# Fitting an antibody to a Kribbella protoporphyrinogen oxidase

How can a binder hold a surface where charged side chains lie among prolines, aromatic rings and stretches of loop backbone? It must cover the nonpolar groups while finding partners for the polar groups it shields from water. That is the problem posed by this site on menaquinone-dependent protoporphyrinogen oxidase from Kribbella.

The target sequence, which may be one domain of the protein: MTVLITYATKMGATASIAAAIGVELRAAGFTVDVHELGAVQAVTPYDAVILGSAIYQGRWLPEAVRFLRRHERQLRTRRVWLFHSGPIGTGSRPDQPVPADVARLAREIGAPPVKTFAGDLQPDAVLHHADLERLVGDSRDWQDVRAWSHHIATALETPPAD

The starting antibody Fv: VH: QVQLVQSGAEVKKPGSSVKVSCKASGYTFTNYLISWVRQAPGQGLEWIGGIGTRLGITNYNAKFQGRVTITVDKSTTTAYMELSSLRSEDTAVYFCARLSNFKHYRGMAVWGQGTTVTVSS VL: DIQMTQSPSSLSASVGDRVTITCKASQSVYWVLAWYQQKPGKAPKFLIYAASSLHSGVPDRFSGSGSGTDFTLTISSLQPEDFATYFCQQLYDYPWTFGQGTKLEIK

Predicted starting complex, target first:
């Protein structure tokens, strides 16, 4: 079982989430490649693909959407998970909706609904701040990444198609 | 034909444990996940947890965390659910079920016949 | 945990009637919802997945609709074998919770 984790990011939060997922899946015994989207030439070598994008003002980065469209046929025959990271909405918007174009592509590919993660997940920031105890107290966002990775690992125990 | 055959009814005292078996046949055991669901008398369905049959990766409903252990034995194609520290509210029919094997879970397509567990003093 | 609430708790209907049963989630489960039929003393039978897709072998008088938080199971022309309890289940997030059930009785 070989897994690709790939991402498009502006500020590095999506890359950090991708790396964390990779750590968890490797610990569970899977072979995992983690690459920025621009470094991925084909999806065909992989049994499963996890793809993430930063989200700004309700939109994924254009290169991530183009990647999904370009590889749609090959992704249909693989297990695919999608996630995004961006600012959690201001206090009146706790549930960021999935952009309509991405939601449609996810259904066409046969992927589960897109997972939303906090856009400010920065492991280096947590480790290097003088006020480390306060930042560690908000580590529940990293627990969410680990829990989601555990759910993927459970799903990867089955073949992709029946 | 695809079947899940469960162990027989159990009568238990509070504070004890029960271990229910679920023997799978008619398919490749390691290609499908197994879940456990219970139904108290006259009540609805409650998901207990599940297990991947290839690597043994488990997910538990937090309500049962610390009291439930789900395991598999690949050599006998059998899943087990053990529930400890039993209480009278654990009286239920316990089902094992095999999930649909598609790109993501669709639902519980094949069910065992159920095992009645009665907890009384 | 995501709570699933079904309505009504029970209903009576005649053969040939159109029946609707609703299921409401406490938060969005998108389309990740299944429906089951259960007869007394029996294990549940899988009917519908992904809110609206029929499982293999299920008669097309059964249909599902909805997304997000609000879902409906419809039986377009009730048959004698359809008298049962119906459950929805979300499989979006752990724990995979069921609705409390809707008992459909023959009149």
């Amino acid at each position: 079982m070989t897994v690709l984790i790939t991402y498009a990011t502006k500020m590095g939060a999506t890359a950090s989430i991708a790396a964390a997922i990779g750590v968890e899946l490797r610990a569970a015994g899977f072979t995992v490649d983690v690459h920025e989207l621009g470094a991925v030439q084909a999806v065909t070598p992989y049994d499963a693909v996890i793809l993430g994008s930063a989200i700004y003002q309700g939109r994924w980065l254009p290169e991530a959407v183009r990647f999904l469209r370009r590889h749609e046929r090959q992704l249909r025959t693989r297990r695919v998970w999608l996630f995004h990271s961006g600012p959690i909405g201001t206090g009146s918007r706790p549930d960021q909706p999935v952009p309509a174009d991405v939601a449609r592509l996810a259904r066409e590919i046969g992927a589960p609904p897109v997972k939303t993660f906090a856009g400010d997940l920065q492991p280096d920031a947590v480790l290097h701040h003088a006020d480390l105890e306060r930042l560690v107290g908000d580590s529940r966002d990293w627990q969410d990444v680990r829990a989601w990775s555990h759910h993927i690992a459970t799903a990867l125990e089955t073949p992709p198609a029946d | 034909q695809v079947q899940l055959v469960q162990s027989g009814a159990e009568v238990k005292k509070p504070g004890s444990s029960v271990k229910v078996s679920c023997k799978a046949s008619g398919y490749t055991f390691t290609n499908y996940l197994i879940s456990w669901v219970r139904q108290a008398p006259g009540q609805g369905l409650e998901w207990i947890g599940g297990i991947g049959t290839r690597l043994g990766i488990t997910n538990y409903n937090a309500k049962f965390q610390g009291r439930v252990t789900i395991t598999v034995d690949k050599s006998t194609t059998t899943a087990y659910m053990e529930l400890s520290s039993l209480r009278s509210e654990d009286t239920a029919v316990y089902f094992c079920a095999r999930l649909s094997n598609f790109k993501h879970y669709r639902g519980m397509a094949v069910w065992g016949q159920g095992t009645t567990v009665t907890v009384s003093s | 945990d995501i709570q699933m609430t079904q309505s009504p708790s029970s209903l009576s209907a005649s053969v040939g009637d159109r029946v609707t049963i609703t299921c409401k989630a406490s938060q969005s489960v998108y389309w990740v919802l299944a429906w089951y039929q259960q007869k007394p003393g029996k294990a549940p039978k899988f009917l519908i997945y992904a809110a609206s897709s029929l499982h293999s072998g299920v008669p097309d008088r059964f249909s599902g609709s909805g997304s997000g938080t609000d879902f409906t199971l419809t039986i377009s022309s009730l048959q004698p074998e359809d008298f049962a309890t119906y459950f929805c289940q979300q499989l979006y997030d752990y724990p995979w919770t069921f609705g409390q059930g809707t008992k459909l009785e023959i009149k």

All structures here are predicted, and every outcome is calculated from their interfaces rather than measured. Numbering runs sequentially along each chain, without an antibody numbering scheme, and binder residues are marked VH or VL. Each candidate is made from and compared with the working design, the best one so far.

## 1. What happens on changing VH lysine 103 to aspartate?

The calculation strongly disfavors it. VH Lys103, in CDR-H3, hydrogen bonds to the target backbone at Leu75, Arg76, Arg78 and Ile109, and lies against target Arg76, Arg78 and Arg79. With aspartate, no reliable binding arrangement is predicted. Nearby arginines might seem to invite an acid, but lysine probably serves as a long donor to backbone carbonyls, which a short carboxylate cannot do.

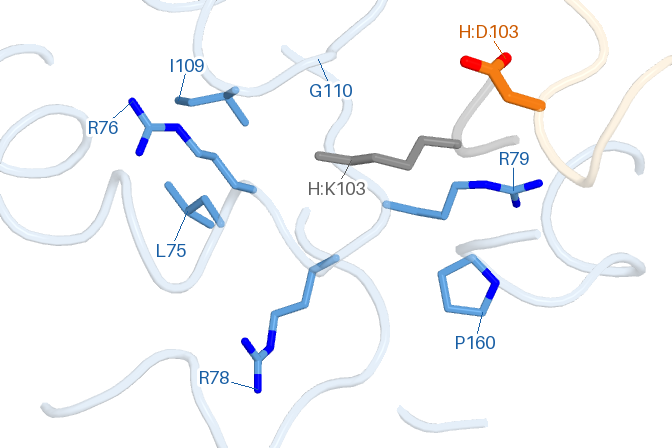
VH lysine 103 to aspartate, overlaid on the earlier pose near target Leu75, Arg76, Arg78 and Ile109, with the old side chain gray, the new one orange and target residues blue. Dashes in these pictures mark polar contacts in a single prediction; the text follows the consensus of the predictions, so the two can differ.

## 2. How do VH leucine 55 to isoleucine and VH leucine 99 to aspartate fare?

This pair is computed to be unfavorable. In CDR-H2, VH Ile55 keeps leucine's contacts with target Glu157 but loses target Phe30, perhaps because it branches closer to the backbone. VH position 99, in CDR-H3, has no consistent target contact in either form.

Elsewhere, VL Asp93 gains a salt bridge to target Lys115, while VH Lys103 loses its bonds to target Leu75 and Arg76. Either replacement could be responsible for the decline.

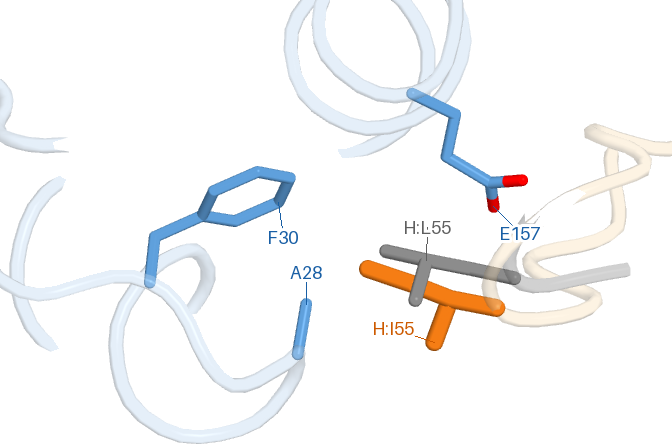
VH leucine 55 to isoleucine beside target Ala28, Phe30 and Glu157.

## 3. What comes of VH histidine 104 to tyrosine with VL leucine 91 to aspartate?

The candidate is favored by the calculation, and both replacements enter the working design. VH His104, in CDR-H3, rests against target Ala111 and Pro112. Tyrosine keeps these contacts, reaches target Trp81 and hydrogen bonds to the backbone of target Val80. A large ring with a polar tip plausibly suits this mixed patch.

VL position 91, in CDR-L3, makes no lasting contact before or after, but its neighbors gain some: VL Tyr92 bonds to the backbone of target Val114, and VL Asp93 pairs with target Lys115. CDR-H2 gives up some contact with target Glu157. The gain cannot be assigned to one replacement.

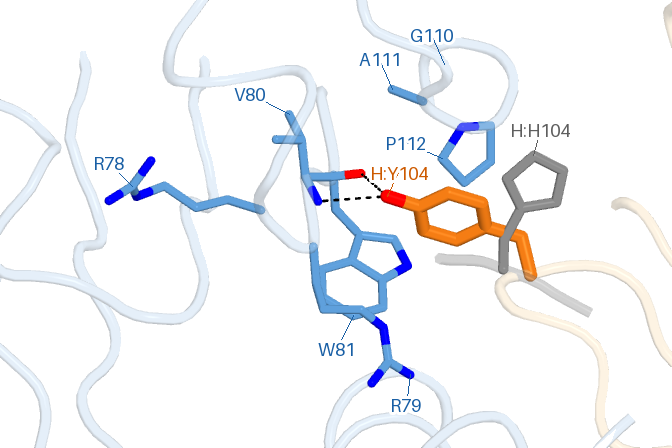
VH histidine 104 to tyrosine among target Val80, Trp81, Ala111 and Pro112.

## 4. What about VH asparagine 101 to aspartate, VH tyrosine 104 to histidine and VH arginine 106 to serine?

Together these CDR-H3 replacements are strongly disfavored. VH Asn101 runs along the target's C-terminal tail, hydrogen bonding to Pro159, Ala161 and Asp162 there, whereas aspartate only grazes target Ala161. Losing the amide donor beside an acidic tail may explain this.

VH Ser106 removes a positive charge near target Arg79 but also forfeits a hydrogen bond to target Thr158. VH His104 still reaches target Val80 and Trp81, so suspicion falls more on the other two replacements, though neither is isolated.

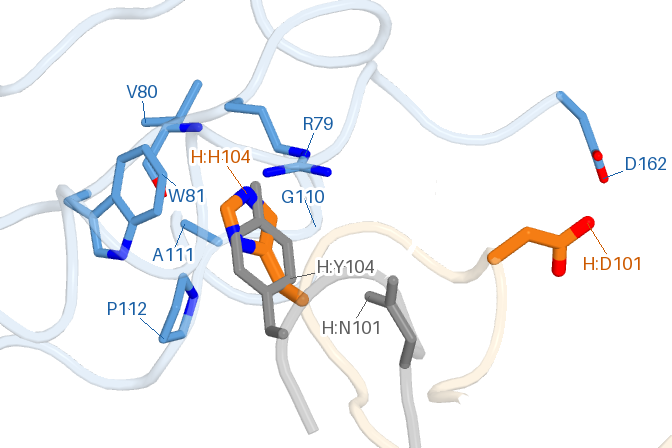
VH tyrosine 104 to histidine and VH asparagine 101 to aspartate, with target Val80, Trp81, Pro112 and Asp162.

## 5. What is the effect of VL aspartate 93 to asparagine?

It is computed to be favorable and is carried forward. VL Asp93, in CDR-L3, forms a salt bridge with target Lys115 but also sits near target Asp144. The neutral amide still hydrogen bonds to that lysine and presumably escapes repulsion from the acid. A salt bridge has to be judged together with the other charges around it.

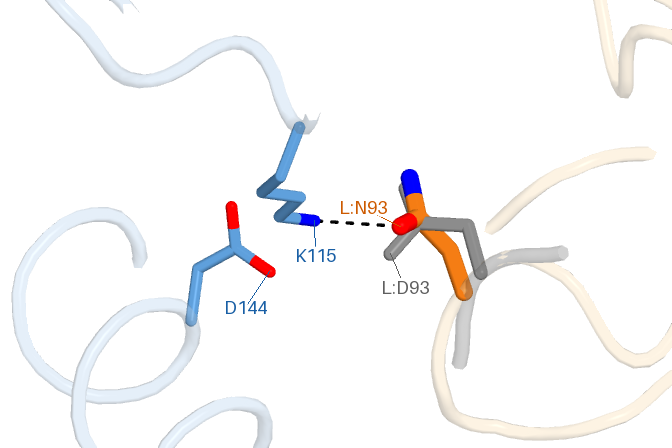
VL aspartate 93 to asparagine near target Lys115 and Asp144.

## 6. How do VH asparagine 31 to aspartate, VH asparagine 59 to tyrosine and VL tyrosine 30 to phenylalanine combine?

The result is computed to be highly unfavorable. VH Asp31 in CDR-H1 and VH Tyr59 in CDR-H2 meet target Pro159 and Thr154 respectively, where the asparagines hardly engage the target. In CDR-L1, VL Phe30 retains tyrosine's contacts with target Val98 and Pro113.

The cost may lie elsewhere: VH Ile57 and Thr58 let go of target His150, and VL Tyr92 loses its bond to target Val114. New local contacts can accompany a poorer overall fit.

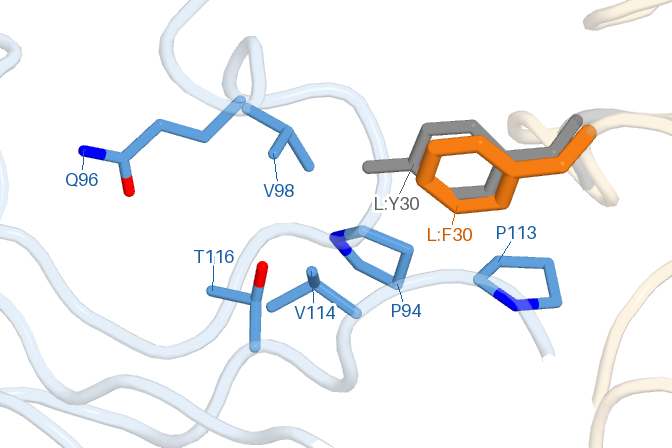
VL tyrosine 30 to phenylalanine with target Val98, Pro113 and Val114.

## 7. What follows from VH tyrosine 32 to arginine, VH leucine 33 to valine and VH asparagine 101 to glycine?

The calculation is about indifferent, so the working design stays. In CDR-H1, VH Arg32 trades tyrosine's hydrogen bond to target Asp162 for contact with target Thr158. The shorter VH Val33 only skims target Thr154 and Thr158, which leucine covers.

VH Gly101 loses the side-chain bond to target Pro159 but preserves the bond between its own backbone and that of target Ala161. These changes may be individually mild or may offset one another.

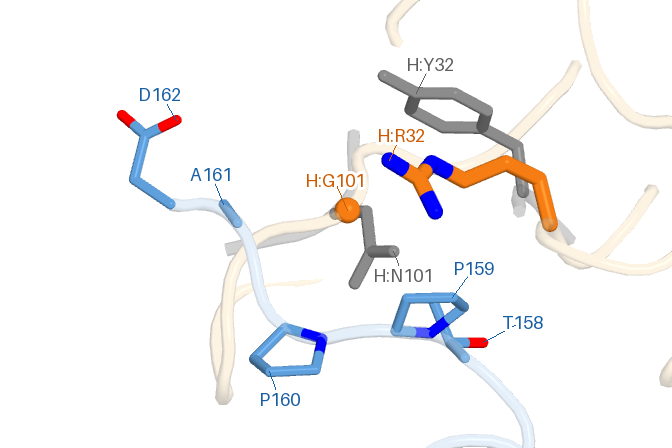
VH asparagine 101 to glycine and VH tyrosine 32 to arginine along target Thr158 through Asp162.

## 8. How does VH isoleucine 57 to arginine fare?

This replacement is heavily disfavored by the calculation. VH Ile57, in CDR-H2, lies on a target helix at His150, Ala153 and Thr154, and the arginine candidate cannot be placed with confidence. In the present arrangement, a long charged side chain seems a poor substitute for a compact hydrocarbon against that helix.

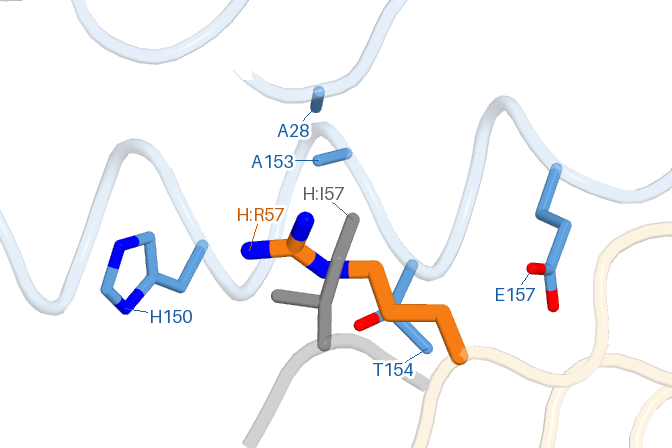
VH isoleucine 57 to arginine near target Ala28, His150, Ala153 and Thr154.

## 9. What does VH asparagine 101 to alanine do?

Alanine is computed to be very unfavorable. The hydrogen bonds from VH Asn101 to the backbone of target Pro159 and Ala161 give way to glancing contact with the tail. Glycine, in candidate 7, keeps the bond to target Ala161, so the missing amide is probably not the whole explanation. Asparagine and glycine both readily adopt backbone angles that are costly for alanine, and this loop may need such a shape.

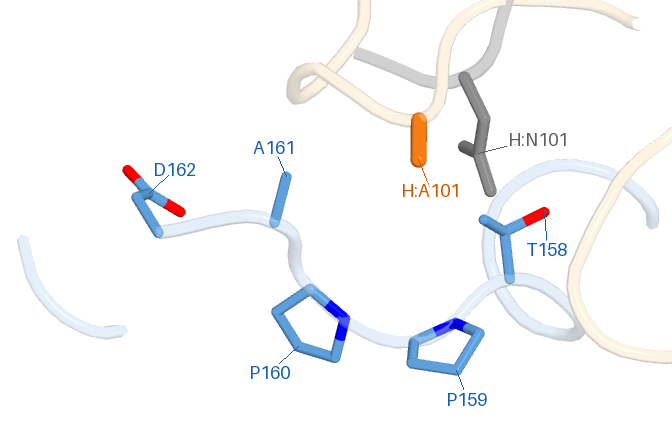
VH asparagine 101 to alanine beside target Thr158, Pro159 and Ala161.

## 10. What happens with VH tyrosine 104 to leucine?

The calculation disfavors it by a wide margin. VH Tyr104 bonds to the backbone of target Val80 and nestles against target Trp81, Ala111 and Pro112, while leucine yields no dependable model of the complex. Tyrosine and histidine both offer a flat ring with a polar group, which suggests that nonpolar bulk alone is insufficient here.

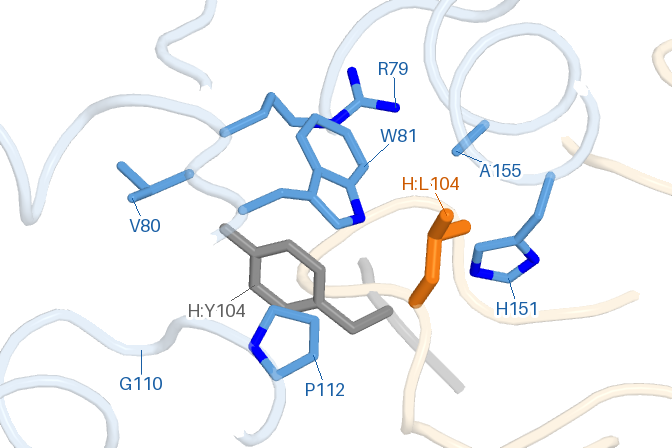
VH tyrosine 104 to leucine with target Val80, Trp81 and Pro112.

## 11. What comes of VL glutamine 27 to asparagine?

It is computed to be roughly neutral and is not kept. VL Gln27, in CDR-L1, touches target Pro94, whereas asparagine, one methylene shorter, has no persistent partner. That contact appears to contribute little.

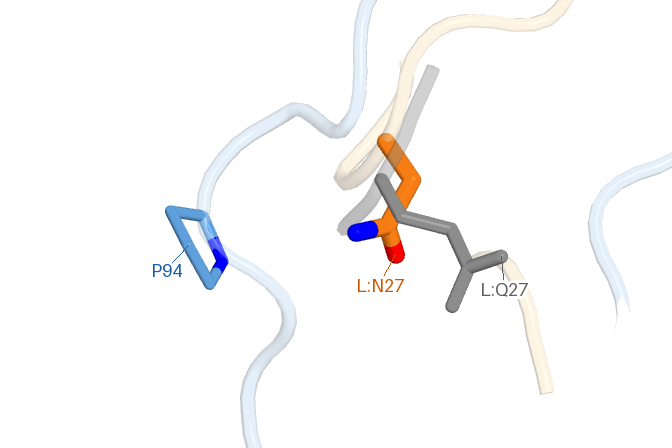
VL glutamine 27 to asparagine near target Pro94.

## 12. What is the effect of VH isoleucine 57 to methionine?

Methionine is strongly disfavored. Where VH Ile57 fits against target His150, Ala153 and Thr154, this candidate has no trustworthy predicted placement. Methionine is uncharged, so charge cannot explain both this result and candidate 8. The short, branched shape of isoleucine probably matters while the loop sits on this helix.

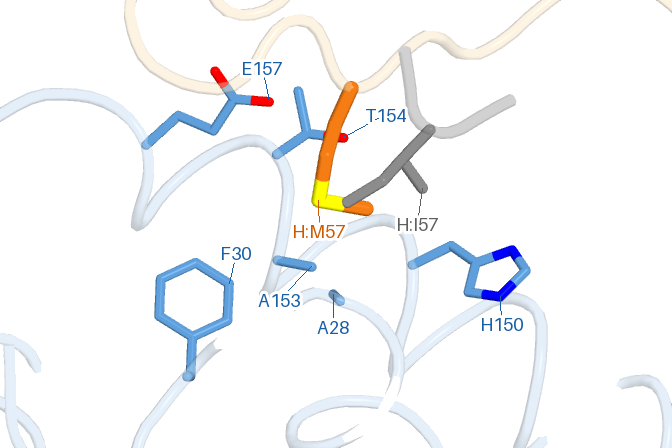
VH isoleucine 57 to methionine beside target His150, Ala153, Thr154 and Glu157.

## 13. How does VH leucine 55 to phenylalanine turn out?

It is computed to be highly unfavorable. VH Leu55 contacts target Phe30 and Glu157, and its backbone hydrogen bonds to that glutamate. An aromatic pairing might look attractive, but the prediction settles on no clear complex. The larger, rigid ring may not fit the space that leucine fills.

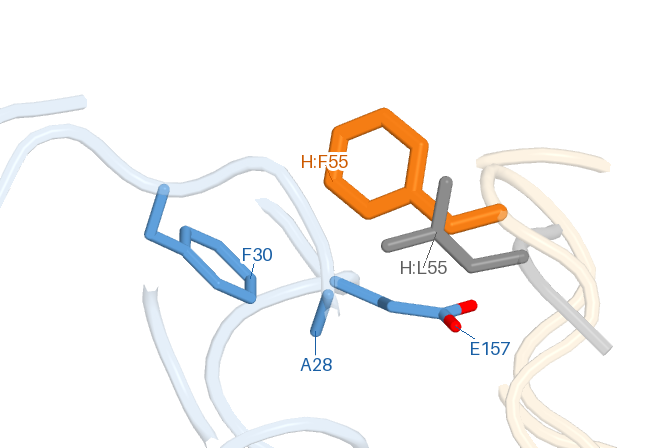
VH leucine 55 to phenylalanine with target Ala28, Phe30 and Glu157.

## 14. What about VH tyrosine 32 to valine?

The calculation strongly disfavors this candidate. VH Tyr32 hydrogen bonds to target Asp162, and with valine the antibody's position becomes uncertain. Candidate 7 loses the same bond without an overall penalty, so the bond alone does not explain the result. A long side chain with a polar end may be what counts, although that candidate's other replacements cloud the comparison.

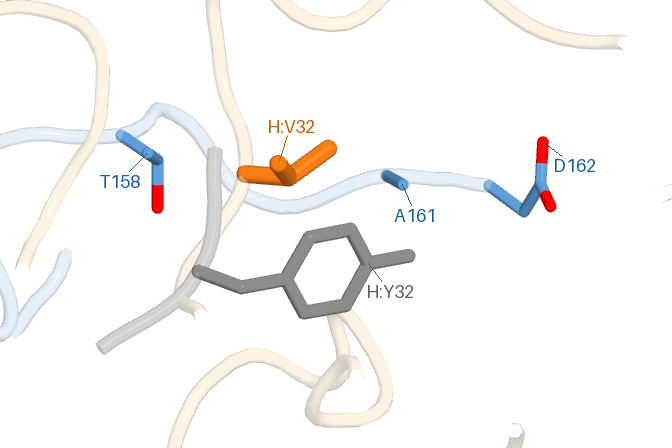
VH tyrosine 32 to valine near target Thr158, Ala161 and Asp162.

## 15. What follows from VH asparagine 31 to valine with VL tyrosine 92 to glutamate?

The pair is computed to be very unfavorable. In the working design, VH Asn31 merely brushes target Thr158 and Pro159, while VL Tyr92 hydrogen bonds to the backbone of target Val114. No convincing complex emerges after the replacements. Exchanging an aromatic donor for a carboxylate is a plausible cause, but the valine may also contribute.

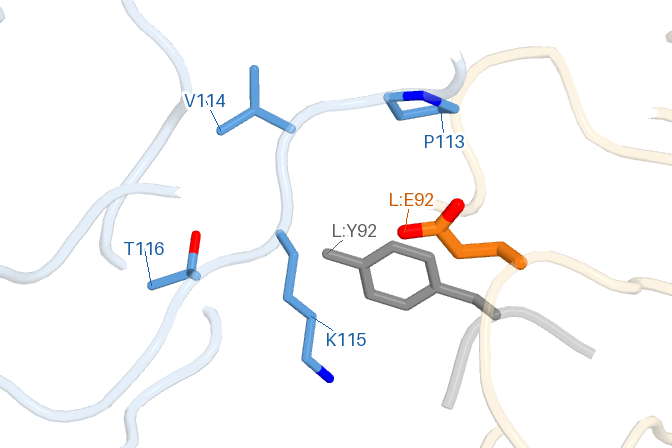
VL tyrosine 92 to glutamate beside target Pro113, Val114, Lys115 and Thr116.

## 16. How do VH isoleucine 57 to arginine, VL tryptophan 31 to methionine and VL tyrosine 94 to phenylalanine combine?

The combination is favored by the calculation and becomes the working design. The antibody shifts on the target. VH Arg57 leaves isoleucine's patch at target His150, Ala153 and Thr154 to lie against target Ala28 and hydrogen bond to its backbone.

In CDR-L1, VL Met31 keeps tryptophan's contact with target Pro113 but not Pro112. In CDR-L3, VL Phe94 loses tyrosine's contact with target Ala147 and its hydrogen bond to target His151, and only skirts that helix. Elsewhere, VH Arg54 loses its bonds to target Glu157, while VH Leu33, Asn101 and Arg106 gain contact with target Glu157, Pro160 and Thr154 respectively.

The same arginine alone is heavily disfavored in candidate 8, so its effect depends on one or both VL replacements. Their smaller side chains may permit the shift that gives arginine a partner.

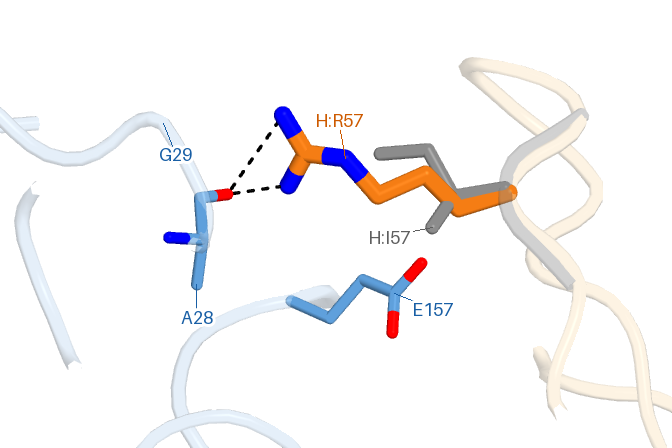
VH isoleucine 57 to arginine near target Ala28, Gly29 and Glu157, with the old binder overlaid on the new pose.

## The resulting design

Candidate 16 is the best overall: VH: QVQLVQSGAEVKKPGSSVKVSCKASGYTFTNYLISWVRQAPGQGLEWIGGIGTRLGRTNYNAKFQGRVTITVDKSTTTAYMELSSLRSEDTAVYFCARLSNFKYYRGMAVWGQGTTVTVSS VL: DIQMTQSPSSLSASVGDRVTITCKASQSVYMVLAWYQQKPGKAPKFLIYAASSLHSGVPDRFSGSGSGTDFTLTISSLQPEDFATYFCQQDYNFPWTFGQGTKLEIK

It carries VH isoleucine 57 to arginine and histidine 104 to tyrosine, together with VL tryptophan 31 to methionine, leucine 91 to aspartate, aspartate 93 to asparagine and tyrosine 94 to phenylalanine. The calculation favors it greatly over the start and predicts its interface with confidence.

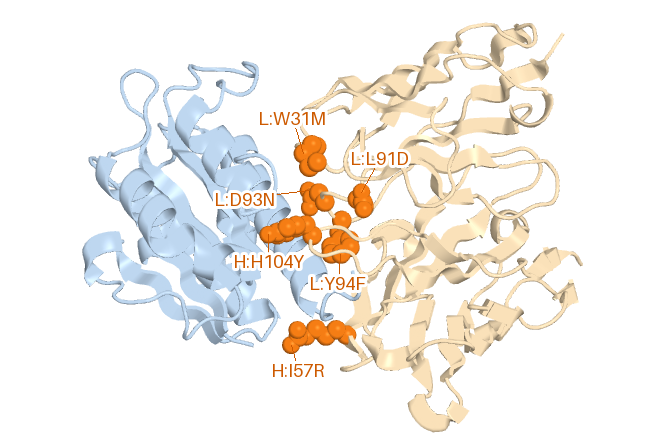
The whole final complex, with the target pale blue, the binder pale orange and side chains that differ from the start as orange spheres.

## What this target wants from a binder

The predictions favor a CDR-H3 that hydrogen bonds to the target's backbone. In the final model, VH Asn101 reaches target Pro159 and Ala161, VH Lys103 reaches target Arg78, and VH Arg106 reaches target Ala155 and Thr158. VH position 104 suits a polar aromatic ring that can bond to target Val80 while lying against target Trp81 and Pro112. Alanine at VH 101, aspartate at VH 103 and leucine at VH 104 are each strongly disfavored.

On VL, the preferred model sets Tyr30 against target Pro113 and Trp148, and Tyr92 against target Asp144, Trp148 and His151, although neither tyrosine is tested alone. A neutral amide is favored over an acid at VL 93, as judged before the shift, when it lies near both target Lys115 and Asp144.

In that earlier arrangement, the predictions also favor leucine over phenylalanine at VH 55 and tyrosine over valine at VH 32. VH position 57 depends on its setting: compact isoleucine suits the helix around target Ala153, while arginine reaching target Ala28 is favored only alongside the VL Met31 and Phe94 pair. Avoid transferring that arginine by itself, and avoid adding an acid simply because a positive target residue is nearby.